# Side-chain changes in a minibinder designed against ScpB

An arginine, with its long, positively charged side chain, stands out in a target site that also offers acidic residues and a stretch of leucines and phenylalanines. The target is SMC-Scp complex subunit ScpB from Candidatus Niyogibacteria, possibly a single domain of it. The binder is a 64-residue minibinder that meets it with two helices.

Target sequence: MNSLTKRIEAILFIHGEPVALERLVKILGIDITEIRKAAEELDQRLIDTALTLVWKGNDLQLVTRPALSKDVEVLVKEEMSKEISRASSETLAIAAYRGPLTRAEIDYIRGVNSSYTLRNLLIRGLIERKTNPKDARTYIYQVSIDFLKFLGLAKLEELPEYAGFSDKLGQFLSDKPKEK

Starting binder sequence: MEELLEEYDRLNDAIDETYEALRRLGGSDSEEARELRAELRELFAAQARAAFEIAQRREEERRQ

The arginine is target R86, and it faces helix 1 of the binder. All structures and binding changes described here are computed, not measured. Each variant is made from, and compared with, the best design so far, called the template. All mutations are in the binder.

## 1. D9S + A55G

Compared with the template, D9S + A55G produces much looser predicted binding. In the template, D9 on helix 1 forms a salt bridge with target R86, and A55 on helix 2 rests against target I109 and F172. The variant cannot be placed reliably on the target. Serine removes a charge, while glycine removes a methyl group and tends to destabilize helices, so either could be responsible.

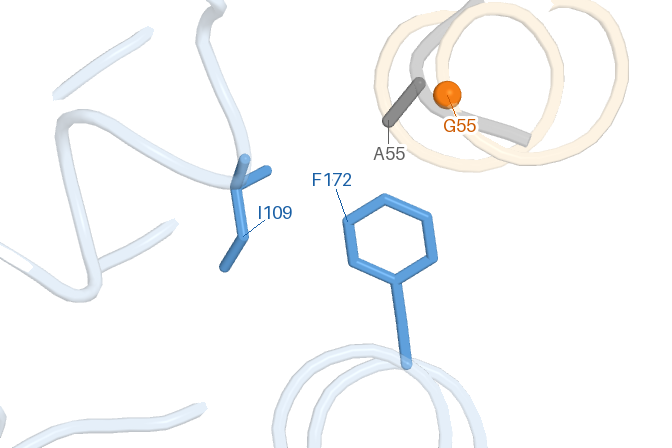
A55G near target I109 and F172, with the variant laid onto the earlier design's pose; in all close-ups the old side chain is gray, the new one orange and target residues blue. Dashes in these pictures mark polar contacts in a single prediction; only those that persist from model to model count as bonds in the text.

## 2. I15Y + F52D

The I15Y + F52D variant looks like a far worse binder than the template in the prediction. Template I15 on helix 1 touches target S89, and F52 on helix 2 lies against target K168 and L169. No dependable binding arrangement emerges for the variant. Tyrosine may crowd S89, and aspartate replaces a broad nonpolar ring with a small charged group, but the two effects cannot be separated.

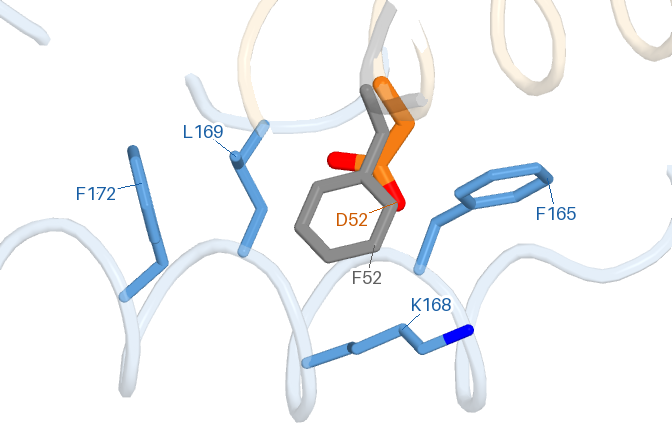
F52D with target F165, K168, L169 and F172.

## 3. L5I

Computed for L5I: essentially unaltered binding to the target. L5 on helix 1 has no persistent target contact, and isoleucine only grazes target R86. Elsewhere, binder R58 trades a backbone hydrogen bond with target R110 for one with Y108. This peripheral position appears indifferent to the conservative swap, and the template is kept.

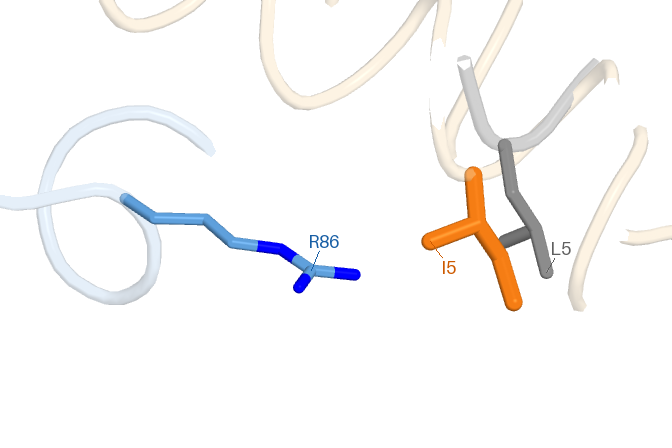
L5I beside target R86.

## 4. N12S

For N12S, the takeaway is that predicted binding improves. N12 on helix 1 leans against target R86 and hydrogen-bonds to the R86 backbone and to target S89. Serine keeps the R86 contact and the S89 bond but gives up the backbone bond. The contacts alone do not explain the gain, although a smaller polar side chain may fit more comfortably here. N12S enters the template.

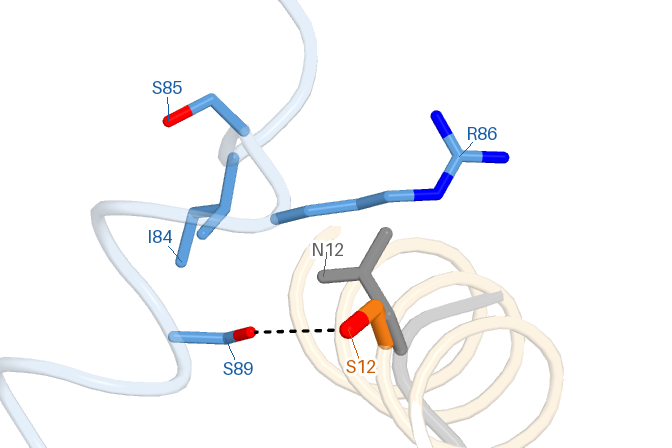
N12S with target I84, S85, R86 and S89.

## 5. R41M + R49S

Relative to the template, R41M + R49S makes the modelled interaction much weaker. On helix 2, R41 hydrogen-bonds to the backbone of target L151 and lies along L153, L159 and P160. Binder R49 forms a salt bridge with target E161 and touches F165. The variant has no well-defined position on the target. Methionine cannot supply the hydrogen bond, nor serine the salt bridge, and either loss could matter.

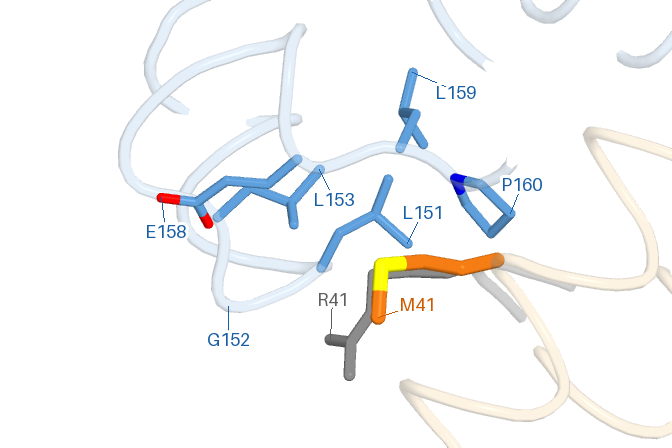
R41M with target L151, L153, L159 and P160.

## 6. F44W

F44W produces far looser computed binding than the template. F44 on helix 2 sits among target L92, A93, F147 and L151, whereas tryptophan keeps only L92 and F147. Helix 1 also loses contacts, with binder D16 and Y19 parting from target I84, and I15 from target S89. New helix 2 contacts with target S89 and F165 do not compensate. The larger ring probably overfills this hydrophobic pocket and shifts the binder.

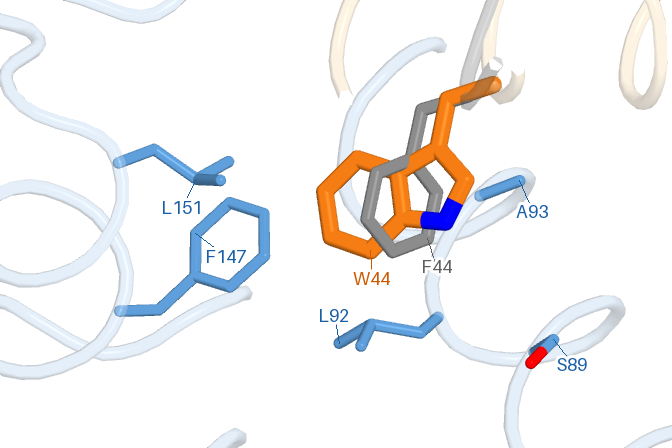
F44W among target S89, L92, A93, F147 and L151.

## 7. S12T

The S12T variant is predicted to be a much worse binder than the template. Threonine still touches target R86 but loses serine's hydrogen bond to target S89, and binder Q47 shifts its packing from target A93 to S89. The added methyl group may hold the hydroxyl out of position. Together with the asparagine result, this suggests that position 12 suits a small, unbranched polar residue.

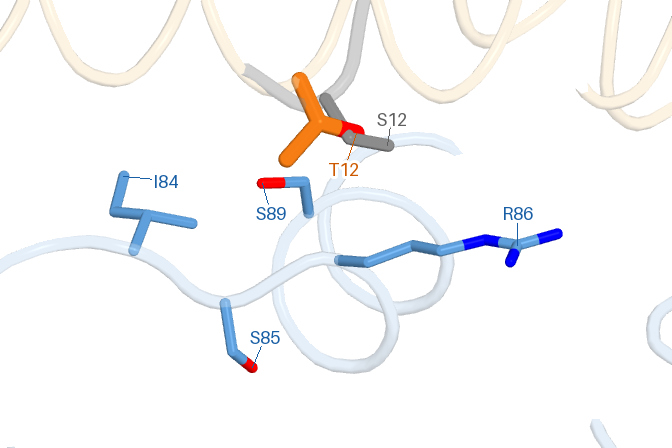
S12T with target I84, S85, R86 and S89.

## 8. Q47Y

Computed for Q47Y: much weaker binding to the target. Q47 on helix 2 hydrogen-bonds to target S89 and touches A93. Tyrosine instead lies against target S89 and E90 and bonds to the R86 backbone, while binder Y8 loses its own bond to that backbone. Binder F52 also gains contact with target F172. The rigid ring seems to reach past A93 and compete with helix 1.

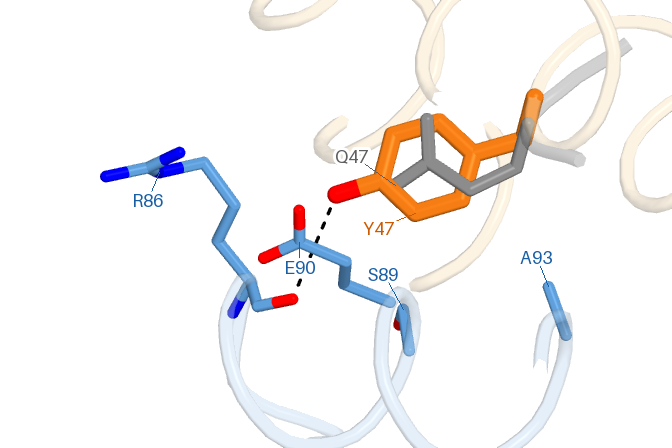
Q47Y with target R86, S89, E90 and A93.

## 9. R41F + R49Q

With R41F + R49Q, predicted binding deteriorates sharply. The variant's placement is too uncertain to assign contacts. Phenylalanine cannot make R41's hydrogen bond to the target L151 backbone, and glutamine lacks the charge that pairs R49 with target E161. Both attempts to replace these arginines together with neutral residues give large predicted losses, but neither shows which arginine matters more.

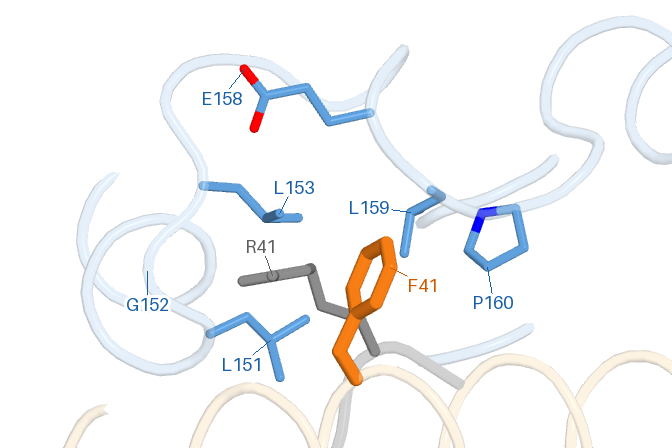
R41F with target L151, L153, L159 and P160.

## 10. Q47M

Relative to the template, Q47M makes the predicted interaction stronger. Methionine gives up glutamine's hydrogen bond to target S89 and settles against S89, E90 and A93, while binder F44 gains contact with S89. Unlike tyrosine, it retains the contact with A93. A flexible nonpolar chain appears to fit this helical surface better than either an amide or a bulky ring. Q47M joins N12S in the template.

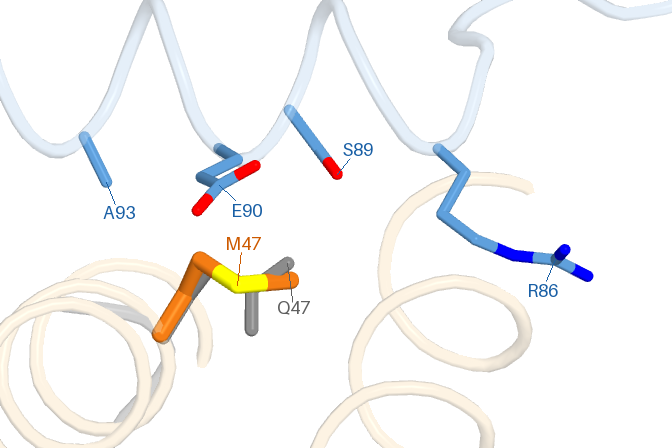
Q47M with target R86, S89, E90 and A93.

## 11. R41K + A51R

Compared with the template, R41K + A51R produces looser modelled binding. Lysine keeps R41's contacts with target L153, L159 and P160 and touches L151, but lacks the backbone hydrogen bond. At position 51 on helix 2, arginine keeps alanine's contacts with target E90 and I94, reaches R110 and forms a salt bridge with E90.

Elsewhere, binder Y8 and R58 lose hydrogen bonds to the target backbone, and binder E20 comes close to the like-charged target E83. The new salt bridge apparently cannot offset these changes, which cannot be assigned to either mutation alone.

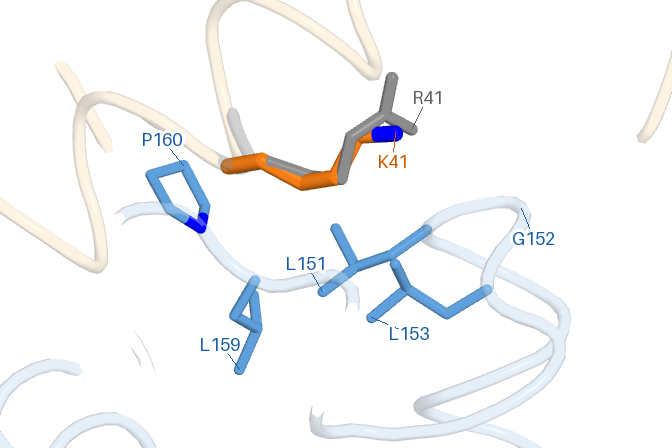
R41K with target L151, L153, L159 and P160.

## 12. A48G

In the prediction, the A48G variant looks like a worse binder than the template. A48 on helix 2 sets its methyl group against target Y97, whereas glycine only skims target A93 and F165. Binder R49 loses contact with F165 as F52 gains it, and binder A51 leaves target I94. The methyl group probably both fills a small space and steadies the helix.

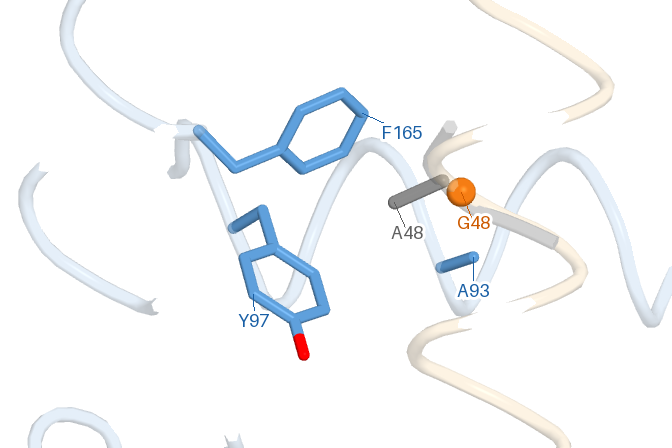
A48G with target A93, Y97 and F165.

## 13. Y8R + E20N

Computed for Y8R + E20N: tighter binding to the target. Both positions are on helix 1. Y8 lies against target R86 and E90 and hydrogen-bonds to both, and arginine replaces these contacts with a salt bridge to E90. N20 touches target E83 as E20 does, but without a negative charge.

Binder D9 and D13 also gain contact with target R86, the latter through a salt bridge. Binder S12 regains its hydrogen bond to target S89, which binder F44 no longer touches. Better charge matching is a plausible explanation, though neither mutation is tested alone. Both are carried into the template.

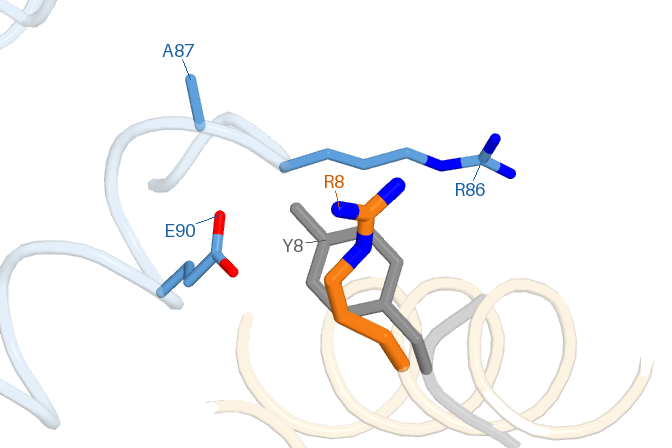
Y8R with target R86, A87 and E90.

## 14. F52Y

For F52Y, predicted binding holds steady. Tyrosine lies against target K168 and L169 just as phenylalanine does, and binder Q56 picks up a contact with target F172. The ring appears to provide the useful contact, with room for a hydroxyl but no clear benefit from it. The template keeps F52.

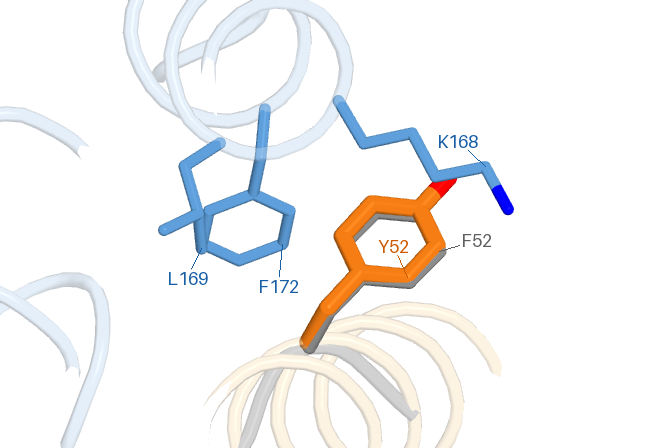
F52Y with target K168, L169 and F172.

## 15. R23E

Relative to the template, R23E makes the computed interaction neither clearly stronger nor clearly weaker. R23 on helix 1 touches target F150 and forms a salt bridge with target E83, while glutamate keeps only the F150 contact. Binder D13 loses its salt bridge to target K82, and binder D16 trades its K82 contact and E83 backbone bond for an approach to E83's like charge. These changes look unfavorable and do not explain the neutral result. The template keeps R23.

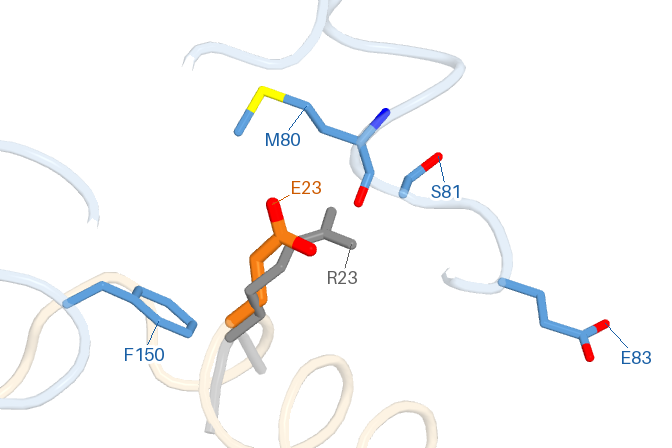
R23E with target M80, S81, E83 and F150.

## 16. L22M + A48G

L22M + A48G produces looser predicted binding than the template. On helix 1, methionine touches target F150 as leucine does. Glycine loses A48's contacts with target Y97 and F165 and only brushes A93, and binder D16 separates from target K82. Because A48G alone is also unfavorable in an earlier template, it is the likelier cause, and the effect of L22M remains unresolved. Neither mutation is kept.

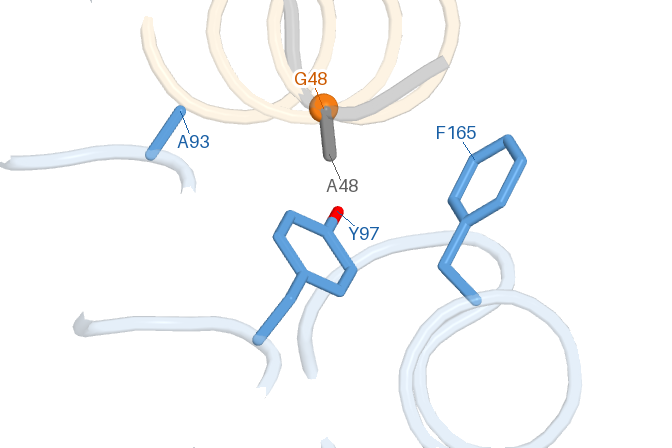
A48G with target A93, Y97 and F165.

## The resulting design and what the site favors

The best design overall carries Y8R + N12S + E20N + Q47M. It is predicted to bind far better than the starting design, with a confidently modelled interface.

Final binder sequence: MEELLEERDRLSDAIDETYNALRRLGGSDSEEARELRAELRELFAAMARAAFEIAQRREEERRQ

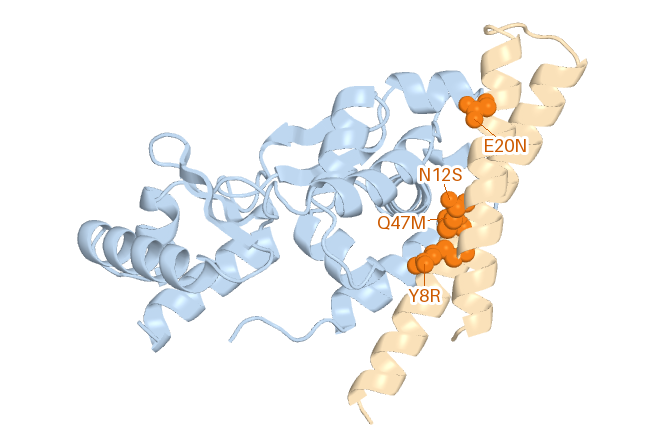
The whole final complex, with the target pale blue, the binder pale orange and side chains that differ from the start as orange spheres.

On helix 2, the predictions favor closely sized nonpolar side chains: phenylalanine at 44 for the pocket around target L92 and F147, methionine at 47 over target S89 and A93, and alanine at 48 against target Y97 and F165. Position 52 accepts either phenylalanine or tyrosine. Keeping R41 for the target L151 backbone and R49 for target E161 is also favored, though only by variants with paired mutations.

On helix 1, the predictions favor serine at 12 beside target S89 and charges that complement the target. Binder R8 meets target E90, binder D9 and D13 meet target R86, and neutral N20 lies by target E83, although their separate contributions are untested. Positions 5 and 23 tolerate the changes tried.

The predictions argue against tryptophan at 44, tyrosine at 47, threonine at 12, glycine at 48 and neutralizing R41 and R49 together. At the center of this site, they favor a close fit over added bulk.